The target is a carrier domain-containing protein from Corynebacterium.

Target sequence: MAEQADQVAQKEQGALDDLMASLRVKVATLMNVEVTDLDEDEELMDQGLDSVRLVEVVSFLRDAGYQADFADLAEDSSLAAWRELLEELGEN

Starting binder sequence: SIEEFKKYAAEFIKKNGKDLSKKNIKIIIMLADYFIVQAKKHGFSEEEIRRKLEKLLEAIKEAIKEEGNNRKKLIKKIAKRIEELLNQ

Folding the sequences together gives this model.
Amino acid sequence: MAEQADQVAQKEQGALDDLMASLRVKVATLMNVEVTDLDEDEELMDQGLDSVRLVEVVSFLRDAGYQADFADLAEDSSLAAWRELLEELGEN
Amino acid sequence: SIEEFKKYAAEFIKKNGKDLSKKNIKIIIMLADYFIVQAKKHGFSEEEIRRKLEKLLEAIKEAIKEEGNNRKKLIKKIAKRIEELLNQ
Repeated sequence: MAEQADQVAQKEQGALDDLMASLRVKVATLMNVEVTDLDEDEELMDQGLDSVRLVEVVSFLRDAGYQADFADLAEDSSLAAWRELLEELGEN
Repeated sequence: SIEEFKKYAAEFIKKNGKDLSKKNIKIIIMLADYFIVQAKKHGFSEEEIRRKLEKLLEAIKEAIKEEGNNRKKLIKKIAKRIEELLNQ
């Protein structure tokens, strides 16, 4: 029971790490910048992310199985904040 | 047009949100932009979008009065109203 819970948590962390890597690429493409130009702690709305592109992020996350809302992403549009949100949602 | 609606909404929000932080103003404008785009995708006529946008902007004005710079409560009130208006 405890060992199985640890393995599930580790697999979920790895899946989230993979998703965040894909999300960074998606965001870089949407903003026409290099992945290395993205700062995890800076809000993407301050860097020019608009509503149309944020909708695409919502769609991307929902396709990956996360019930992300536009409003939740807009509240804090940093990649670090989005990871925390996905950790909470990914427990489904 | 979508651009005319966006300009009108931005001016309304800036006027009624003078005491809000710049980031809160940007977020609320982005929520209004989201509404306008989604309403068009839902197939509402320009007349329907205008009426719904006026209702949204009044709700934004009231949310600003009630919550001030409380970003989380502002966003939740506005997002709830957006969903209601898109589903009418």

All structures and outcomes here come from computational prediction, and no binding was measured.

Problem: Determine whether predicted binding rises after the replacement Q38R in the starting binder's second helix.

Solution: No, it falls. Q38 only grazes the target's V55, and with arginine there the variant cannot be placed on the target with confidence. A long, charged side chain may be a poor neighbor for a nonpolar valine. The starting binder remains the best design so far.

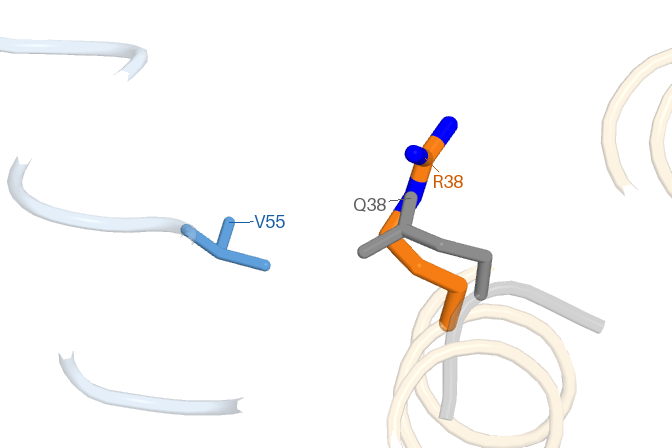
Q38R beside target V55, with the old side chain in gray, the new one in orange and target residues in blue. Each close-up shows one of several predicted models, with close polar atoms joined by dashes; the text follows the consensus of the predictions, so the two can differ.

Problem: How do R71H and I75R, both in the binder's fourth helix, change predicted affinity?

Solution: They probably lower it. The binder's R71 forms a salt bridge with target E43 and leans against target E75, while its I75 rests on target A71 and E75. The variant has no reliable docked position. Histidine is shorter than arginine and mostly neutral, and the new arginine puts charge where a hydrocarbon sat, so either could be responsible. Neither is kept.

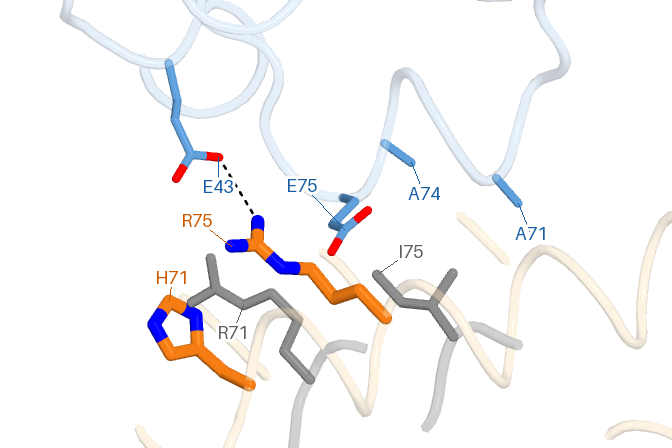
R71H and I75R with target E43, A71, A74 and E75.

Problem: Is the binder improved by I27K and V37Y in its second helix?

Solution: It appears so; predicted binding rises. I27 lay against target M45, whereas K27 forms a salt bridge with target E43 and hydrogen bonds to the backbone of target A74 and E75. A lysine's positive tip suits both acids and backbone oxygens. V37 made no lasting contact, but the larger Y37 reaches the target's nonpolar V52 and V55. The binder's R71 loses its contact with target E75. Either replacement or both could supply the gain, and both enter the best design so far.

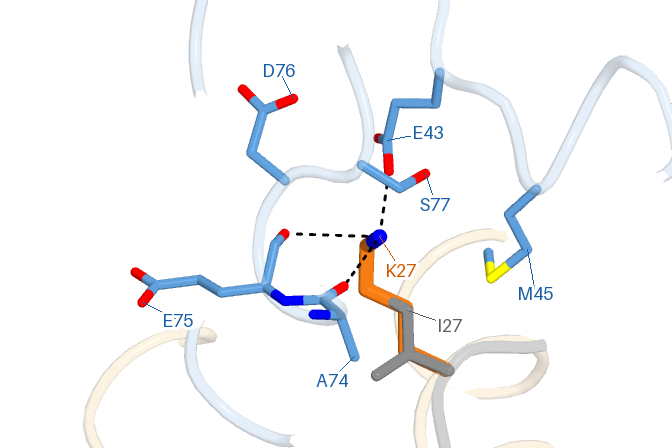
I27K among target E43, M45, A74, E75, D76 and S77.

Problem: Determine whether predicted binding rises after M30Y and Y34T in the second helix.

Solution: No, it falls. Y30 keeps methionine's contacts with target M45, D50 and S51, adds L54, and hydrogen bonds to the backbone of L49, D50 and S51. T34 hydrogen bonds to target S51 and still touches F70, but gives up tyrosine's contact with V55. The binder's K23 also loses its salt bridge to target D46. The new hydrogen bonds may not make up for these losses, though the two replacements cannot be judged separately. Both are dropped.

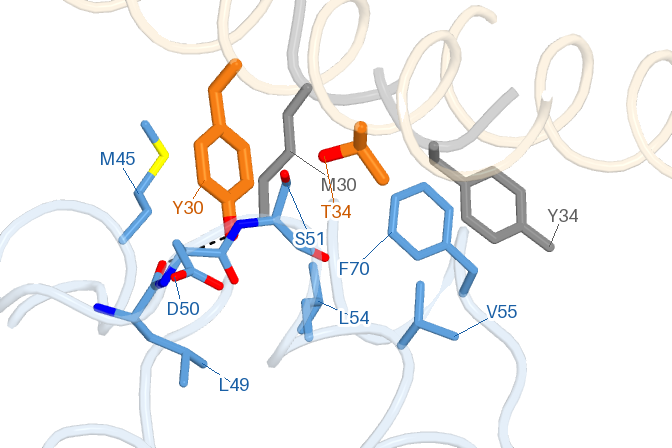
M30Y and Y34T with target M45, L49, D50, S51, L54, V55 and F70.

Problem: How do K26F and Y34L in the second helix change predicted affinity?

Solution: They probably lower it sharply. K26 forms a salt bridge with target D46 and a hydrogen bond to the backbone of M45, and Y34 lies across target V55 and F70. The variant's placement is too uncertain to read new contacts. Phenylalanine cannot make lysine's polar bonds, and leucine offers less surface than tyrosine, so either may contribute. K26 and Y34 stay.

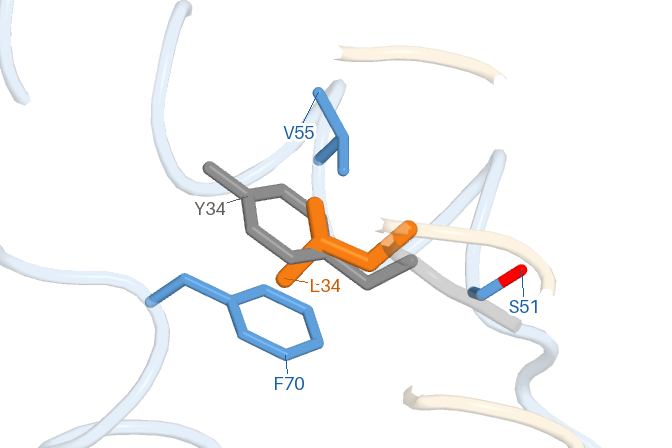
Y34L near target S51, V55 and F70.

Problem: Is the binder improved by F35L in the second helix?

Solution: It appears not; predicted binding worsens. Neither residue keeps steady contact with the target. Elsewhere, the binder's K23 loses its salt bridges to target E43 and D46, though it still touches D46. K26 loses its bridge to D46 too, while the binder's R71 gains one. F35 may support the helix from behind, so that shrinking it shifts the binding face. It is retained.

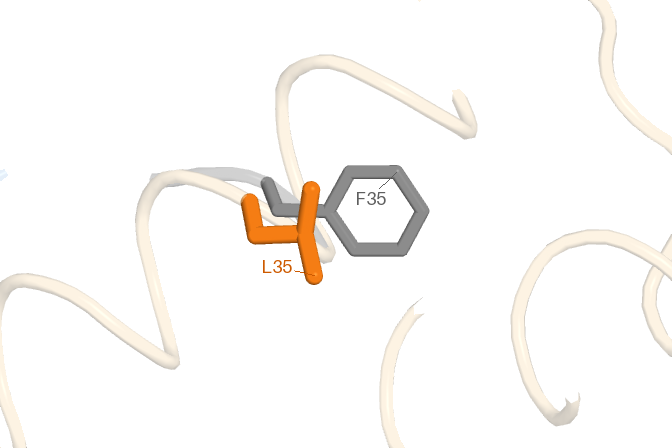
F35L, with no target residue close enough to be drawn.

Problem: Determine whether predicted binding rises after L31I in the second helix.

Solution: No, it falls. Both side chains touch target F70, but the salt bridges rearrange. The binder's K23 loses those to target E43 and D46, and K26 loses its own to D46. New bridges join binder R71 to target D46 and binder K72 to target D76. Isoleucine branches next to the backbone, which may alter how the helix sits. Leucine stays.

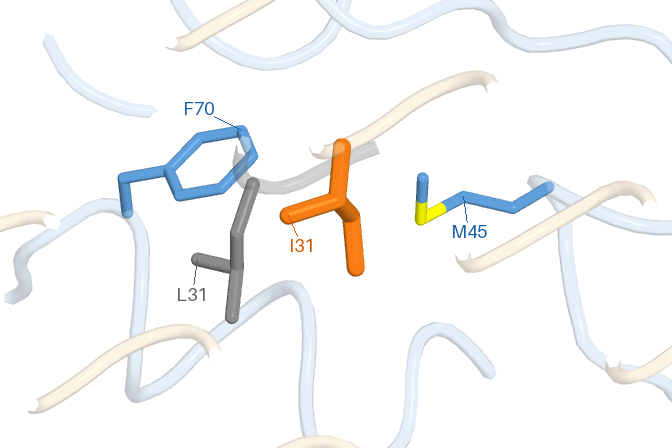
L31I with target M45 and F70.

Problem: How does K27N in the second helix change predicted affinity?

Solution: It probably lowers it a great deal. K27 links target E43 to the backbone of A74 and E75, and the asparagine variant has no dependable position on the target. Asparagine can donate hydrogen bonds, but it is short and neutral. This site therefore seems to favor lysine's reach, its charge or both, and K27 is kept.

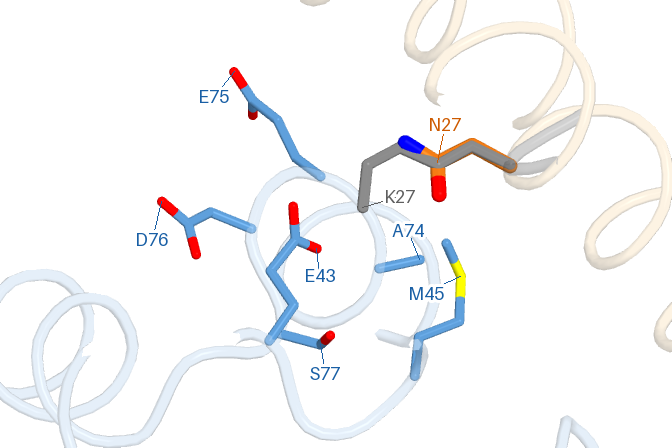
K27N, with the variant laid onto the earlier design's pose, near target E43, M45, A74 and E75.

Problem: Is the binder improved by D33E in the second helix?

Solution: It appears not; predicted binding weakens. D33 brushes target S51, while E33 makes no lasting contact. Once again the binder's K23 and K26 lose their salt bridges to target D46, and K23 its bridge to E43. Binder R71 pairs with D46 instead, and binder K76 touches target E75. The contacts do not show why a slightly longer acid has these effects. D33 stays.

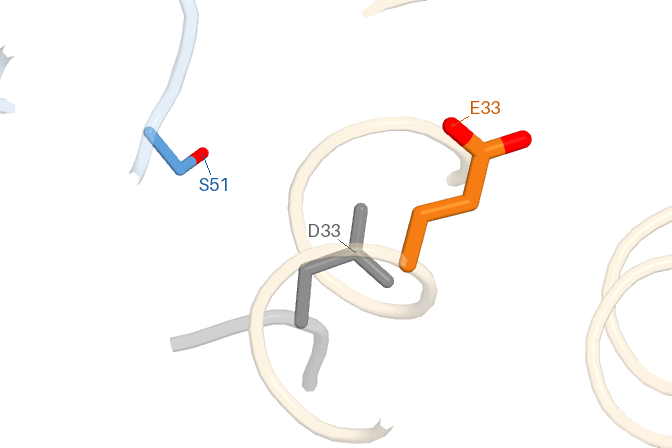
D33E beside target S51.

Problem: Determine whether predicted binding rises after K26M in the second helix.

Solution: No, it stays about flat. Methionine gives up both the salt bridge to target D46 and the hydrogen bond to the backbone of M45, with no steady contact in return. Those bonds thus seem dispensable, perhaps because water competes for them. Their loss alone is unlikely to explain the earlier result with K26F and Y34L. With nothing gained, K26 remains.

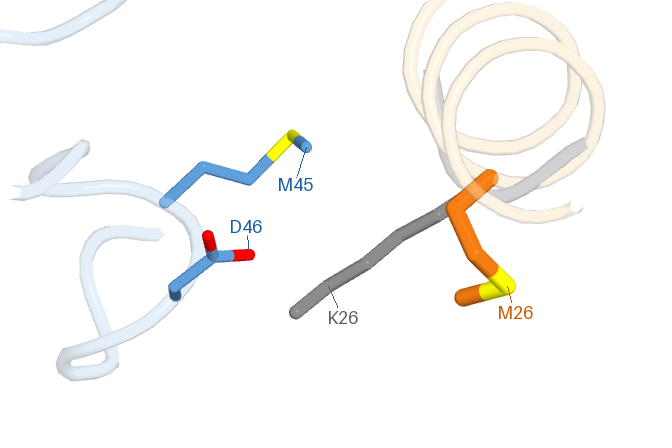
K26M with target M45 and D46.

Problem: How does Q38M in the second helix change predicted affinity?

Solution: It probably raises it. Glutamine just skims target V55, and methionine shows no steady contact in this variant, so the contacts do not explain the gain. A flexible, nonpolar side chain may suit the vicinity of V55 better than polar glutamine or charged arginine. M38 joins the best design so far.

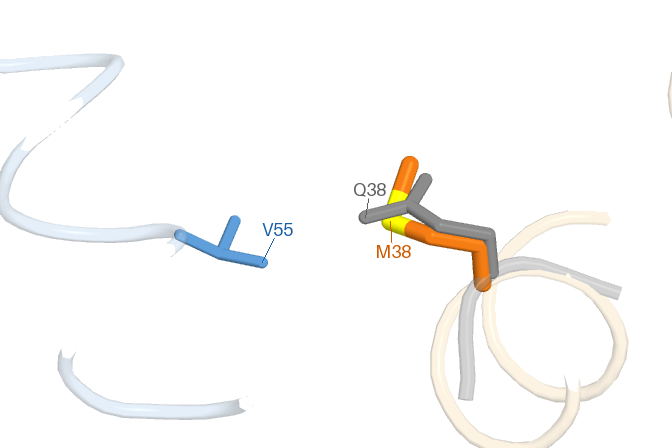
Q38M beside target V55.

Problem: Is the binder improved by A79G in its fourth helix?

Solution: It appears so; predicted binding strengthens. Alanine and glycine each make only glancing contact with target A71, but the binder's L31 now rests against A71 as well. Glycine usually destabilizes a helix, yet removing a methyl group here may let the target settle closer. G79 is carried forward.

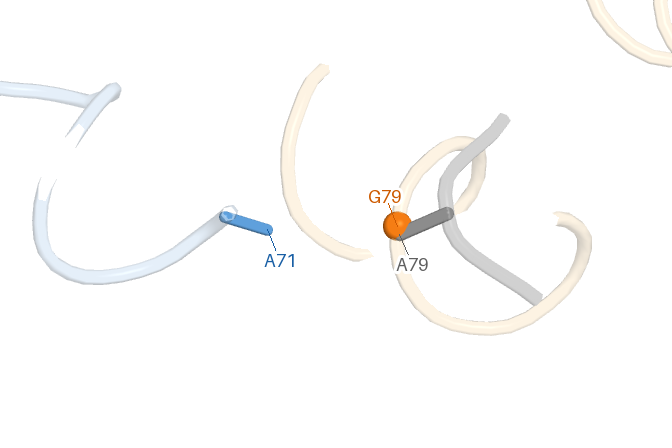
A79G beside target A71.

Problem: Determine whether predicted binding rises after L31I, now that the binder carries M38 and G79.

Solution: No, it falls steeply. L31 now touches both F70 and A71 on the target, while isoleucine touches only F70. The penalty is larger than it was before, plausibly because a closer fit depends more on leucine's shape. Side chains of equal size and similar chemistry need not be interchangeable. L31 stays.

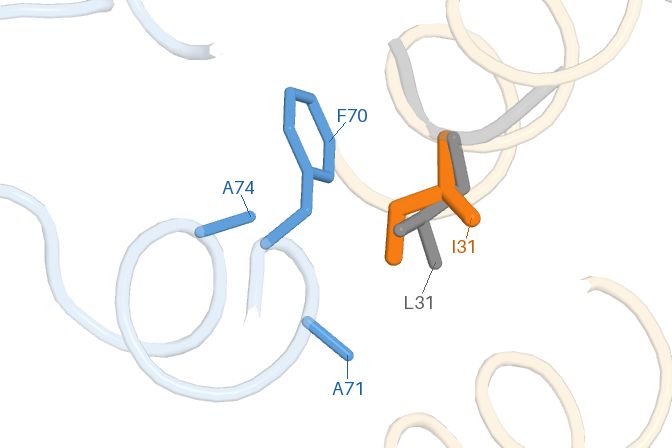
L31I with target F70, A71 and A74.

Problem: How does K72W in the fourth helix change predicted affinity?

Solution: It probably lowers it. Lysine and tryptophan both lie against target E75, so the contacts offer no clear cause. A positive, flexible side chain may be more at home on this acidic surface than a bulky neutral ring, even without a salt bridge. The binder keeps K72.

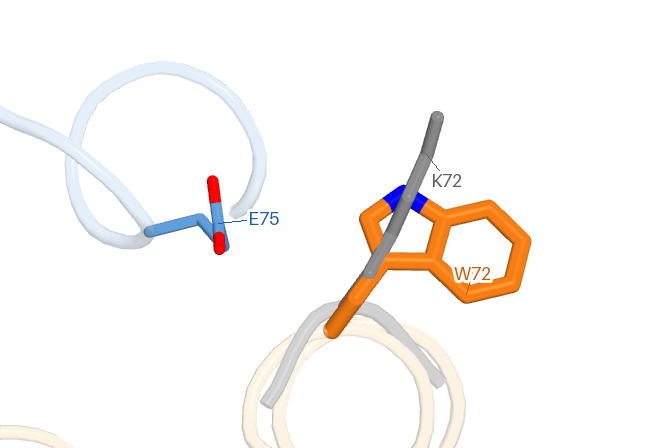
K72W beside target E75.

Problem: Is the binder improved by M38Q in the second helix?

Solution: It appears not; predicted binding worsens. In the best design so far, M38 does sit against target V55, which glutamine only grazes. The reversal also costs Y37 its contact with V55 and M30 its backbone hydrogen bond to target S51. Methionine seems to help seat this stretch of the binder's helix, and it is kept.

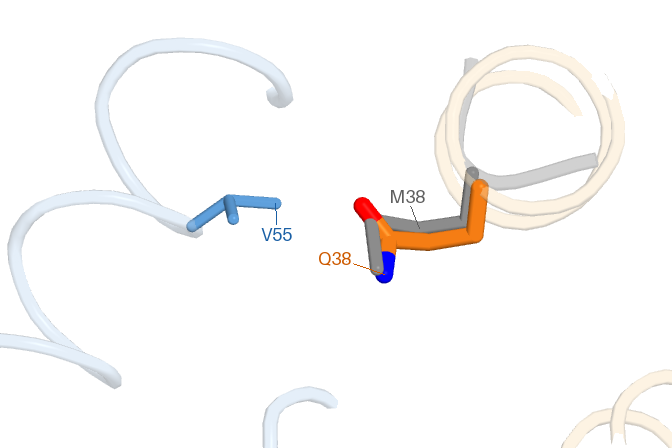
M38Q beside target V55.

Problem: Determine whether predicted binding rises after S45T in a binder loop and E83D in the fourth helix.

Solution: No, it stays roughly level. Neither serine nor threonine holds a contact with the target. E83 has none either, while D83 lies near the like charge of target D69. The binder's R71 also loses touch with target E75. These conservative changes outside the main interface seem to matter little together, and neither is adopted.

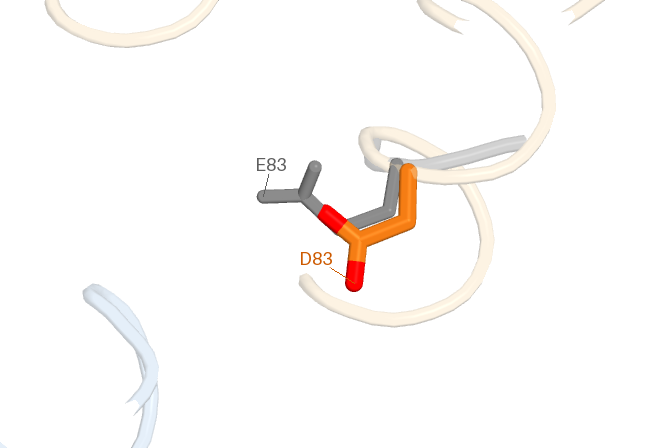
E83D, with no target residue close enough to be drawn.

Problem: How do K23Y in the second helix and I75T in the fourth change predicted affinity?

Solution: They probably lower it greatly. Y23 touches and hydrogen bonds to target E43, but cannot form lysine's salt bridge. The binder's T75 still meets target E75 but loses isoleucine's contact with target A71. K27 gains contact with target A74 while losing its hydrogen bond to the backbone of E75. Lost charge, lost nonpolar surface or both could be the cause, and both replacements are discarded.

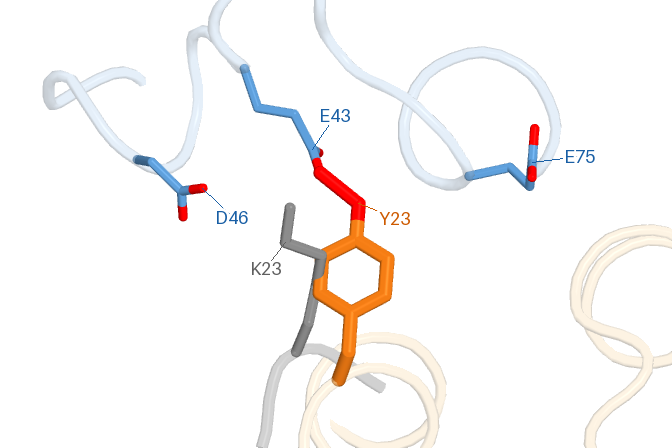
K23Y with target E43, D46 and E75.

The best design overall carries I27K, V37Y, Q38M and A79G. It is predicted to bind far better than the start, and its interface is modelled with confidence.

Final binder sequence: SIEEFKKYAAEFIKKNGKDLSKKNIKKIIMLADYFIYMAKKHGFSEEEIRRKLEKLLEAIKEAIKEEGNNRKKLIKKIGKRIEELLNQ

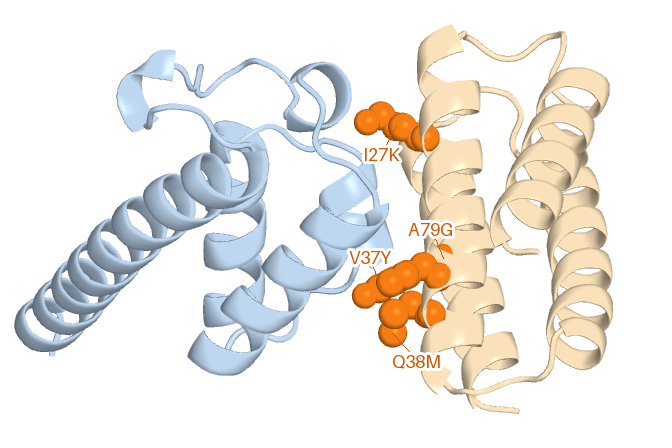
The final complex, with the target in pale blue, the binder in pale orange and the side chains that differ from the start as orange spheres.

The predictions favor a binder that covers the target's nonpolar patches and meets the surrounding acids with positive charge. In the second helix, flexible M30 lies across target M45, D50, S51, L54 and F70, and leucine at 31 fits F70 and A71. Aromatic Y34 covers V55 and F70, Y37 covers V52 and V55, and nonpolar M38 adds to the contact with V55. In the fourth helix, I75 rests on target A71 and E75, with glycine preferred to alanine nearby at 79.

Among the binder's charged residues, K27 has the clearest support, reaching target E43 and the backbone of A74 and E75. K23 also pairs with target E43, K76 pairs with target D72, and R71 and K72 lie against target E75. The bridge from K26 to target D46 appears optional.

The predictions argue against asparagine at binder position 27, isoleucine at 31, arginine or glutamine at 38 and tryptophan at 72. They also favor leaving D33 and F35 alone, although these hardly meet the target. Replacing K23, M30, Y34, R71 or I75 calls for caution, but those positions were changed only in pairs, so their individual importance remains uncertain.